The target is a bacterial NUDIX hydrolase, or possibly one domain of it, from an enzyme family that typically cleaves nucleoside diphosphate derivatives.

Target sequence: MHAQPKLTVDAVVFDGEDRLLLIKRKSAPFKGYYALPGGFVEVGETVEQAACRELMEETGVTAKKPQLVGIYSAPGRDPRGHVVSIAFLMELTKATAKAGDDAAAAEFVTDWRSKQLAFDHNKIVSDAVALRRERRK

The starting binder was a nanobody (VHH) of 116 residues: QVQLVESGGGLVQPRGSLRLSCAASGFTFSLALMSWYRQAPGKEREMVSTILGVENFINYSDSVKGRFTISRDNAKNTVYLHMNSLKPEDTAVYYCNAYYRFKEPWGQGTQVTVSS

Modelled complex:
């Protein structure tokens, strides 16, 4: 049985004021950094389902119409191990962000462009912004 | 066995410079998140700088930006902290920290003292 990469998802959600939904990590690695909402894909769900589930669990926010931003697969991108992430740009359906019982601190951040995010999440956000601009034409 | 061994600390005058080194063994260094932390007497341990070798992630605390530079040499399994324009408030024990595969080893620390 070969060791295998693990699969995660990350969600990019903007509100109507060009604020980005971020969580604040409470544990290593990157404790105290802002990060995109996300997590490991569970057996029995699609990656789109995982993105919606993690978004709700971590932030209380709901969103729809996941659009693929990209696949982020560099072996060292996650110091927890070999982790591949599939990132989605998603449409906000409920505007109120709220940290739940198990959710990290969550907020729509105005100055997200100036934040150093955990992992490779700045690259994910940059790619999502490019995709968002294409949709506006 | 996992080891992190810091060196390069010492006594230095204000506006002086030091280079700290942290030699690592016992894990896959090139894939680890490497950090420097510091703890001054009576204060909590705080992040100084963090580097991940892949994706060119580098971060600094606001108090050291523009003065300190973190770097890594994967061939030597060593992370460095180049400290310039040192101030008395930089006086602390500096710790090397790694995160790899859910383990977070720490070094023993090296004392940096900026006089006056």
């Amino acid at each position: 049985m070969h060791a295998q990469p693990k699969l995660t998802v990350d969600a990019v959600v903007f509100d109507g004021e060009d604020r980005l939904l971020l969580i604040k990590r409470k544990s290593a690695p990157f404790k105290g950094y802002y990060a995109l909402p996300g997590g490991f894909v569970e057996v029995g769900e699609t990656v789109e389902q995982a993105a919606c589930r993690e978004l709700m669990e971590e932030t209380g926010v709901t969103a729809k119409k996941p659009q693929l931003v990209g696949i982020y697969s560099a072996p060292g991108r996650d110091p927890r191990g070999h982790v591949v992430s599939i990132a989605f740009l998603m449409e906000l359906t409920k505007a109120t962000a709220k940290a739940g019982d198990d959710a990290a601190a969550a907020e729509f951040v105005t100055d997200w462009r100036s934040k150093q995010l955990a992992f490779d999440h700045n690259k994910i956000v940059s790619d999502a912004v490019a995709l968002r601009r294409e949709r506006r034409k | 066995q996992v080891q992190l061994v810091e060196s390069g600390g010492g006594l230095v005058q204000p506006r002086g410079s030091l280079r700290l080194s942290c030699a690592a063994s016992g894990f896959t260094f090139s894939l680890a998140l490497m950090s420097w932390y510091r703890q001054a007497p009576g204060k909590e341990r705080e992040m100084v700088s963090t580097i991940l070798g892949v994706e060119n992630f580098i971060n600094y605390s606001d108090s050291v930006k523009g003065r300190f530079t973190i770097s890594r040499d994967n061939a030597k399994n060593t992370v460095y902290l180049h400290m310039n324009s040192l101030k008395p408030e930089d006086t602390a024990v500096y710790y090397c920290n790694a995160y790899y595969r859910f383990k977070e080893p720490w070094g023993q620390g090296t004392q940096v003292t900026v006089s006056s």

Both chains are numbered sequentially, without an antibody numbering scheme. The site lay mostly on target loops, at Ala28 to Phe30, Pro75 to Arg80 and Gln116 to Asp120, with Tyr33 and Phe40 on nearby strands. Every structure and mutational effect described here was inferred from a computed model of the interface, and none was measured. Each variant was made from, and compared with, the reference, meaning the best design up to that point.

The first variant combined p.Leu33Asp/p.Tyr100Phe, in CDR1 and CDR3, and the modelled interface deteriorated sharply. The binder's Leu33 had rested against target Pro29, Phe30 and Pro79, while its Tyr100 only grazed Pro79. The variant could not be placed reliably on the target. Burying a carboxylate among nonpolar rings is the likelier cause, although the mutations were not separated.

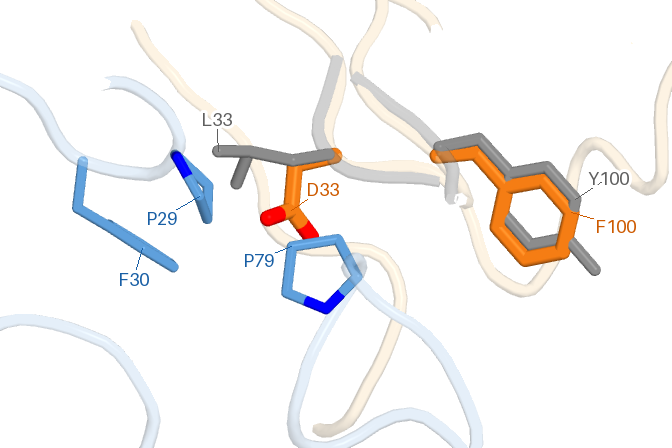
The p.Leu33Asp/p.Tyr100Phe variant is laid onto the earlier pose near target Pro29, Phe30 and Pro79, with old side chains gray, new ones orange and target residues blue. Dashes in these pictures mark polar contacts in a single prediction; some don't hold up in repeat predictions, and the text doesn't count them.

In CDR3, p.Arg101Leu was computed to be unfavorable. Both the old and the new residue formed a backbone-to-backbone hydrogen bond with target Pro79, so the contacts do not explain the loss. A nonpolar side chain may simply be less comfortable at this position.

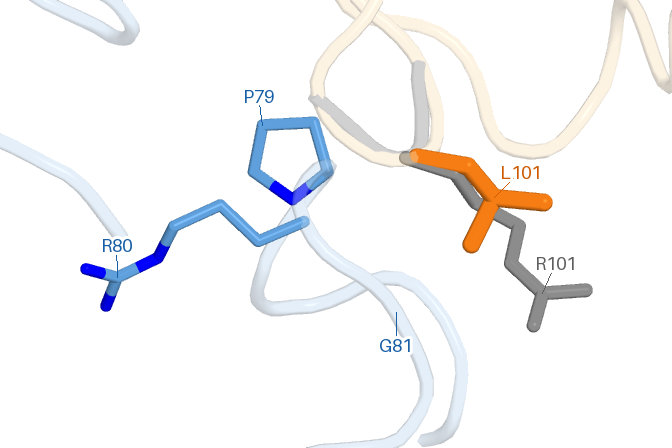
The p.Arg101Leu mutation is shown with target Pro79, Arg80 and Gly81.

With p.Phe102Tyr, also in CDR3, predicted binding was improved. Tyrosine lay against target Arg80 just as phenylalanine had. An aromatic face is a good partner for a guanidinium group, and the more electron-rich tyrosine ring may suit it better, though no new contact appeared. This variant became the reference.

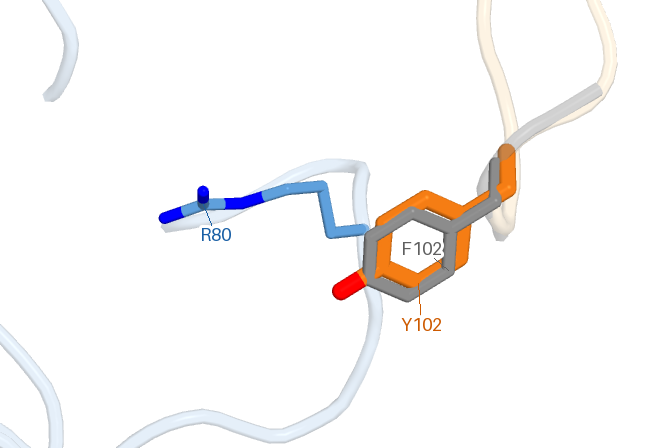
The p.Phe102Tyr mutation is shown beside target Arg80.

The CDR2 pair p.Phe57Asp/p.Asn59Gln was disfavored by the calculation. The binder's Phe57 had packed against target Phe30, Tyr33 and Gln116, whereas aspartate only brushed Phe119 and Asp120. Gln59 still touched target Tyr33 and Gln116, but traded the asparagine's hydrogen bond to Tyr33 for one to the Leu117 backbone. The binder's Glu55 also moved away from the like-charged target Asp120. The lost hydrophobic packing and the lost bond to Tyr33 could each have contributed.

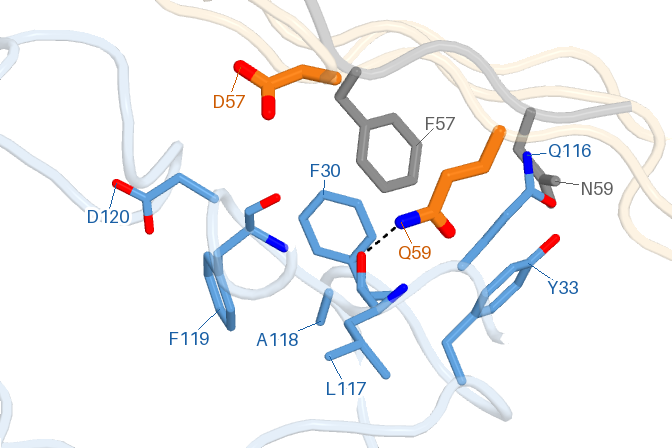
The p.Phe57Asp/p.Asn59Gln mutations are shown with target Phe30, Tyr33 and Gln116 to Asp120.

Changing CDR3 by p.Tyr99Asn/p.Arg101Trp was predicted to be severely damaging. The binder's Tyr99 had spanned target Ala28, Pro29, Pro79 and Arg80, and Arg101 had supplied the backbone bond to Pro79. No dependable binding geometry emerged for the variant. Asparagine probably cannot cover the surface that a ring does, but the bulky tryptophan may share the responsibility.

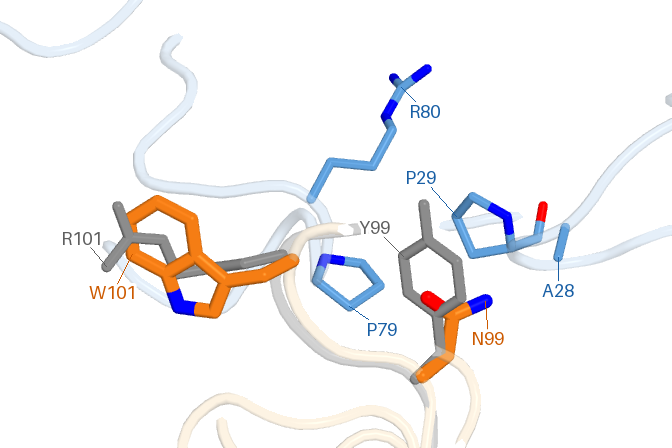
The p.Tyr99Asn/p.Arg101Trp variant is laid onto the earlier pose near target Ala28, Pro29, Pro79 and Arg80.

For p.Leu33Phe/p.Glu104Leu, in CDR1 and CDR3, predicted binding was greatly reduced. In the reference, the binder's Leu33 sat against target Phe30 and Pro79, and Glu104 made only glancing contact with Ala28. The variant's position on the target was uncertain. Phenylalanine is hydrophobic too, so if position 33 was responsible, shape matters there as well as polarity.

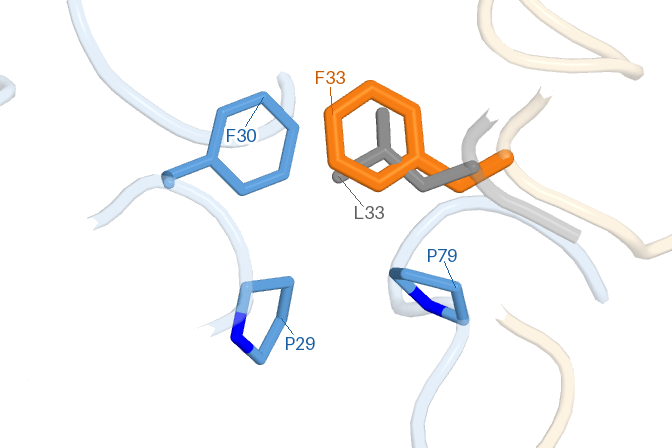
The p.Leu33Phe mutation is shown with target Pro29, Phe30 and Pro79.

The CDR1 combination p.Leu31Lys/p.Leu33Gly was computed to be highly unfavorable. The binder's Leu31 had lightly touched target Pro75, Gly76 and Pro79, and the model found no convincing arrangement without the leucines. Glycine would leave a gap against target Phe30 and Pro79, while lysine would bring a charge to a largely nonpolar edge. Either could account for the result.

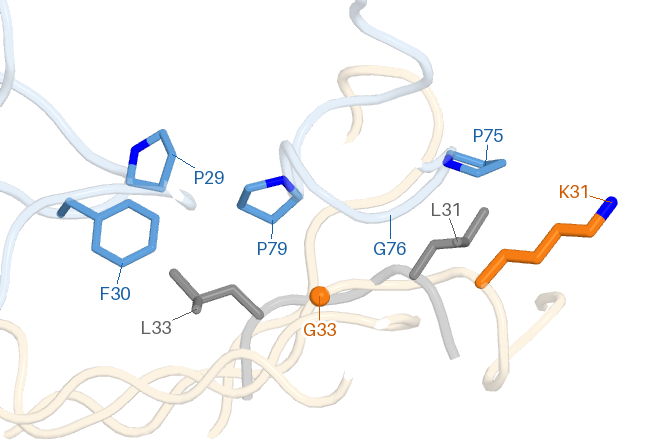
The p.Leu31Lys/p.Leu33Gly mutations are shown with target Pro29, Phe30, Pro75, Gly76 and Pro79.

With p.Asn59Met/p.Tyr102Trp, in CDR2 and CDR3, the modelled interface deteriorated. Methionine kept the packing against target Tyr33 and Gln116 but lost the hydrogen bond to Tyr33. Tryptophan stayed on target Arg80 and also reached Phe40. Elsewhere, the binder's Leu33 gained contact with target Pro29 and its Leu52 with Pro79, while its Glu55 stopped packing against Asp120. The added packing did not yield a better model, perhaps because the hydrogen bond was worth more.

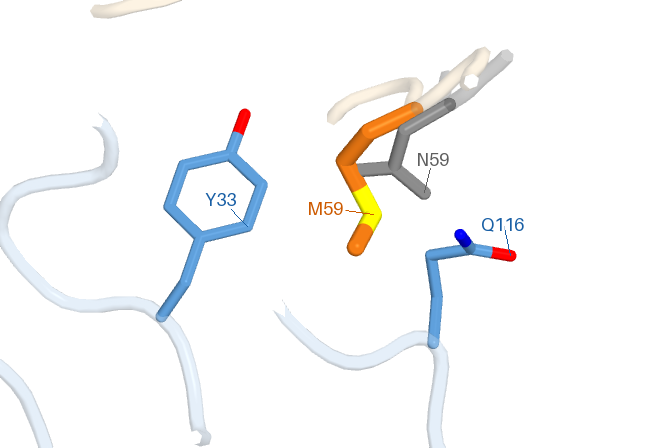
The p.Asn59Met mutation is shown with target Tyr33 and Gln116.

The calculation favored p.Asn59Ser/p.Arg101Gln, again in CDR2 and CDR3. Serine kept both the hydrogen bond and the packing with target Tyr33, giving up only the contact with Gln116. Glutamine preserved the backbone bond to target Pro79. It may have helped by removing a positive charge near target Arg80 while staying polar, which the earlier leucine did not. Neither mutation was tried alone, and both entered the reference.

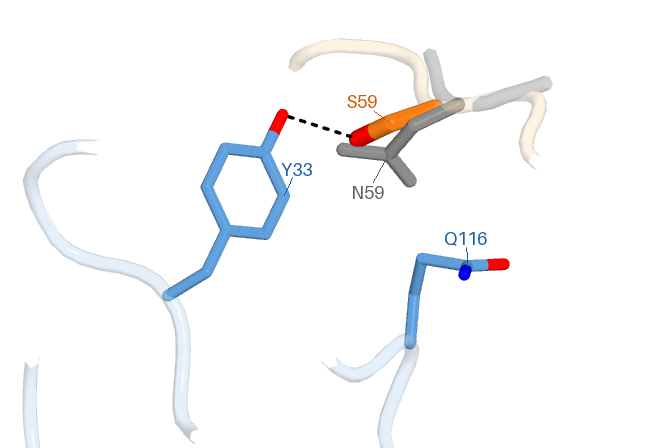
The p.Asn59Ser mutation is shown with target Tyr33 and Gln116.

The single CDR1 mutation p.Leu33Pro made the modelled interface deteriorate drastically. Leucine had lain against target Phe30 and Pro79, and with proline the complex could not be modelled with confidence. Here the loss belongs to position 33 alone. Proline has a shorter reach and constrains the backbone, so it may have disturbed the local fold as well as the packing.

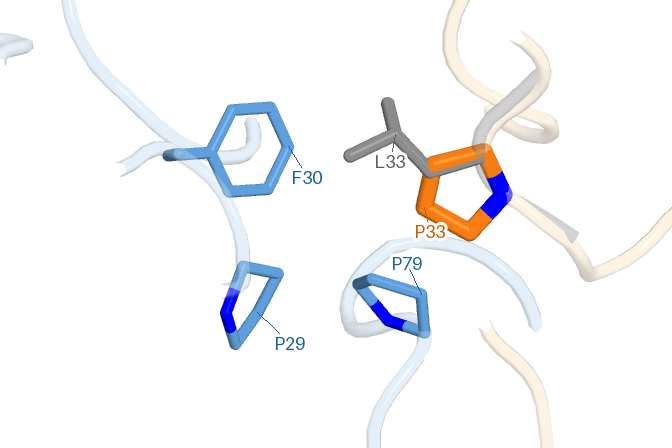
The p.Leu33Pro variant is laid onto the earlier pose near target Pro29, Phe30 and Pro79.

Next came p.Leu31Phe/p.Tyr102Val, in CDR1 and CDR3, which the calculation strongly disfavored. Phe31 retained the leucine's contact with target Pro75 and extended to Gly76. Val102, however, had no consistent contact with the target, where tyrosine had covered Arg80. Losing that ring is the more apparent explanation, although a cost from Phe31 cannot be excluded.

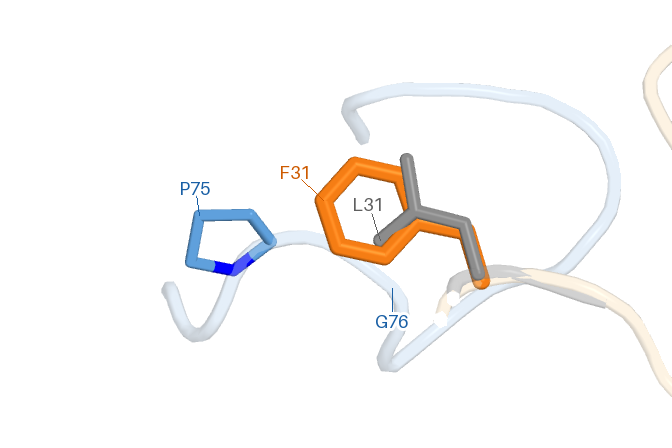
The p.Leu31Phe mutation is shown with target Pro75 and Gly76.

Predicted binding was much reduced by p.Tyr99Ser in CDR3. Tyrosine had bridged the target's Ala28 and Pro29 on one loop and Pro79 and Arg80 on another, but serine scarcely reached the prolines. The binder's Glu104 settled against target Ala28, and its Glu55 lost packing with Asp120. As a lone mutation, this suggests that the ring's broad surface matters and that a hydroxyl group cannot stand in for it.

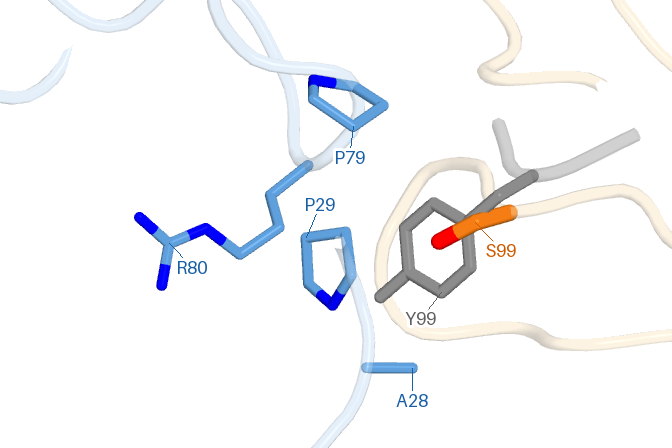
The p.Tyr99Ser mutation is shown with target Ala28, Pro29, Pro79 and Arg80.

In CDR2, p.Asn56Ile/p.Phe57Leu was predicted to be advantageous. Asn56 had had no stable partner, whereas isoleucine packed against target Arg77 and Asp120. Leu57 kept the contacts with target Phe30 and Gln116 and exchanged Tyr33 for Ala118. Their neighbors shifted too: the binder's Leu52 gained target Phe30 and Pro79, its Leu33 gained Pro29, and its Val54 left Gly76. The binder's Glu55 also withdrew from target Asp120. Closer nonpolar packing and relief of charge repulsion plausibly combined, and the pair was carried forward together into the reference.

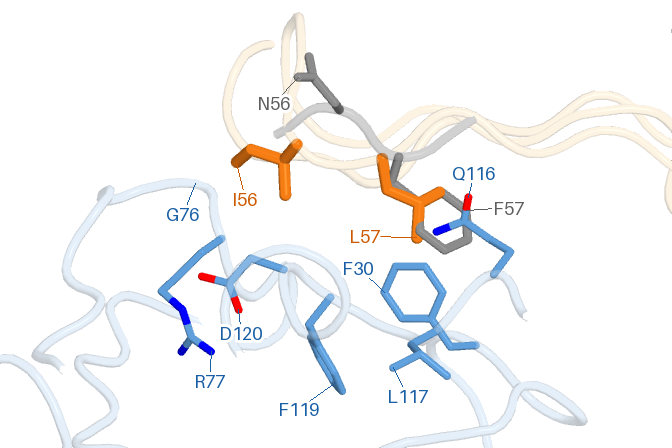
The p.Asn56Ile/p.Phe57Leu mutations are shown with target residues including Phe30, Arg77, Gln116 and Asp120.

The variant p.Ile56Leu/p.Tyr99Trp, in CDR2 and CDR3, was computed to be unfavorable. Leu56 held on to target Arg77 but lost Asp120, while Trp99 touched the same target residues as tyrosine. Packing also lapsed between the binder's Leu33 and target Pro29, and between the binder's Ser59 and target Tyr33. Either the altered branching or the larger ring may have loosened the fit.

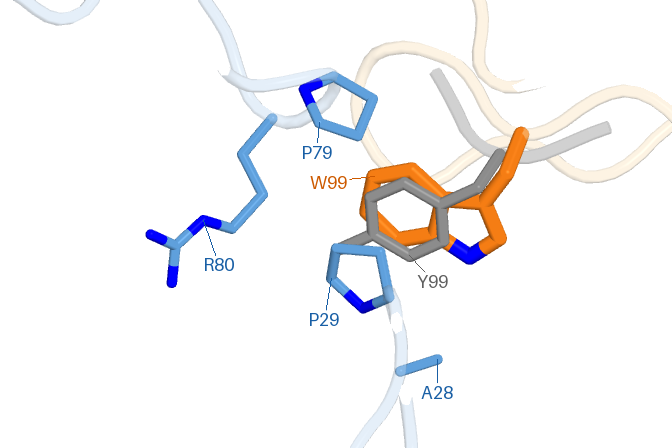
The p.Tyr99Trp mutation is shown with target Ala28, Pro29, Pro79 and Arg80.

A large deterioration of the modelled interface followed p.Leu33Lys/p.Gln101Pro, in CDR1 and CDR3. No trustworthy model of the complex was obtained. Lysine would put a charge where leucine had met target Pro29, Phe30 and Pro79. Proline lacks an amide hydrogen, so it could not donate the backbone bond that Gln101 had made with target Pro79. Either change might have been enough.

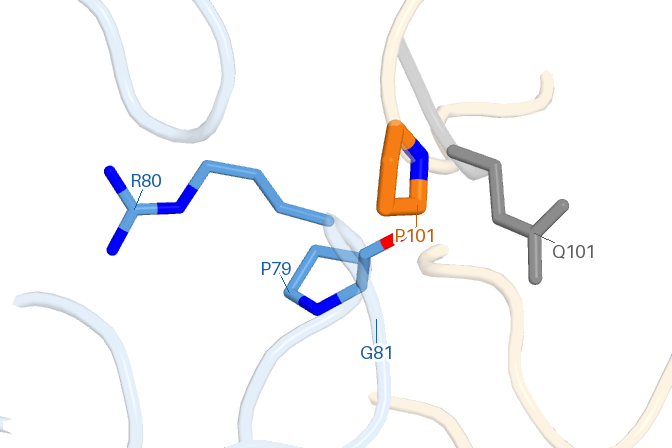
The p.Gln101Pro mutation is shown on the earlier pose with target Pro79, Arg80 and Gly81.

In CDR2, p.Leu57Val left predicted binding essentially unchanged. Valine still met target Phe30 and Gln116 and touched Phe119 in place of Ala118, while the binder's Ser59 lost its packing with target Tyr33. The position appears to allow some variation in aliphatic size. The reference kept leucine.

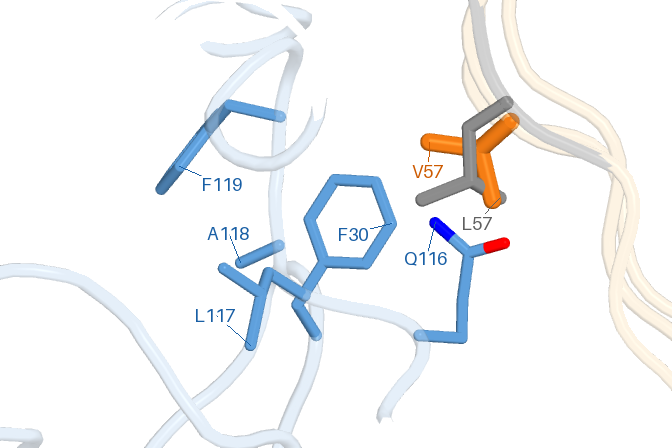
The p.Leu57Val mutation is shown with target Phe30 and Gln116 to Phe119.

The pair p.Leu57Trp/p.Tyr102Ile, in CDR2 and CDR3, was predicted to be very damaging. Trp57 packed against target Phe30, Tyr33, Gln116 and Phe119 and hydrogen-bonded to the Leu117 backbone. The binder's Ser59 and the backbone of its Ile58 gained hydrogen bonds to target Gln116, and its Gln101 reached Arg80. However, the binder's Ile56 lost target Asp120, and Ile102, like valine before it, made no lasting contact. The shared loss of the ring on Arg80 points to position 102, though tryptophan's effect was not isolated.

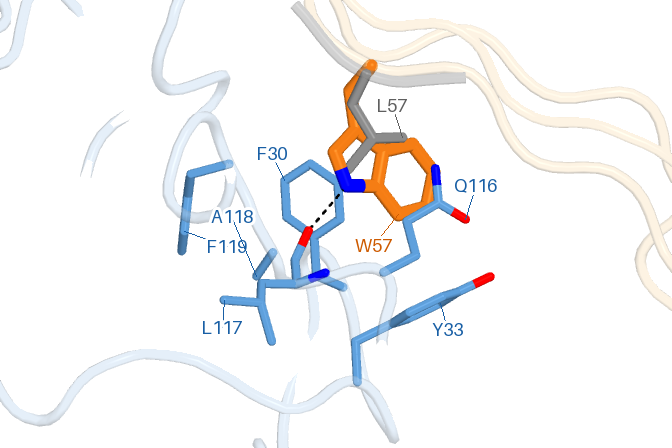
The p.Leu57Trp mutation is shown with target Phe30, Tyr33 and Gln116 to Phe119.

The best design overall carried p.Asn56Ile/p.Phe57Leu/p.Asn59Ser/p.Arg101Gln/p.Phe102Tyr. Its interface was modelled with confidence, and its predicted binding was greatly improved over the start.

Final sequence: QVQLVESGGGLVQPRGSLRLSCAASGFTFSLALMSWYRQAPGKEREMVSTILGVEILISYSDSVKGRFTISRDNAKNTVYLHMNSLKPEDTAVYYCNAYYQYKEPWGQGTQVTVSS

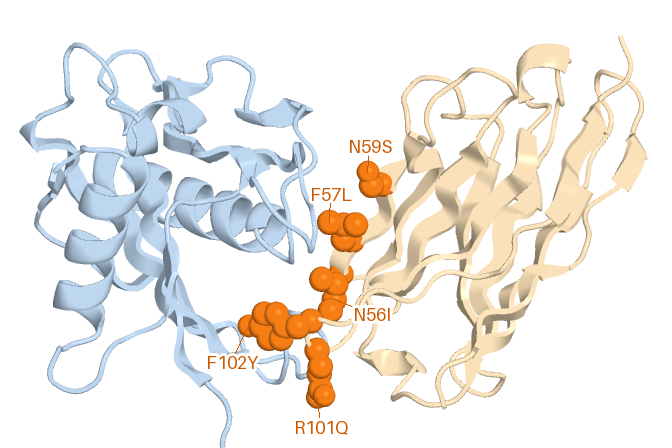
The whole final complex is shown with the target pale blue, the binder pale orange and the side chains that differ from the start as orange spheres.

For this target, the predictions favor a nonpolar center around its Pro29, Phe30 and Pro79. The binder supplies this with Leu33, supported by Leu52, and with Tyr99 bridging to target Ala28 and Arg80. A second aromatic ring at binder position 102, preferably tyrosine, covers target Arg80. At binder position 101 the models favor a residue that keeps the backbone bond to Pro79, and the best design had polar, uncharged glutamine there.

In CDR2 they favor isoleucine at 56 against target Arg77 and Asp120, leucine or valine at 57 against Phe30 and Gln116, and a small polar residue at 59 that hydrogen-bonds to Tyr33, although the gains there came from paired mutations. The calculations argue against replacing the binder's Leu33, shrinking its Tyr99, or putting an aliphatic residue at 101 or 102. More tentatively, they discourage acidic side chains close to target Asp120, and bulkier residues that add contacts while those with target Tyr33 or Arg80 are weakened.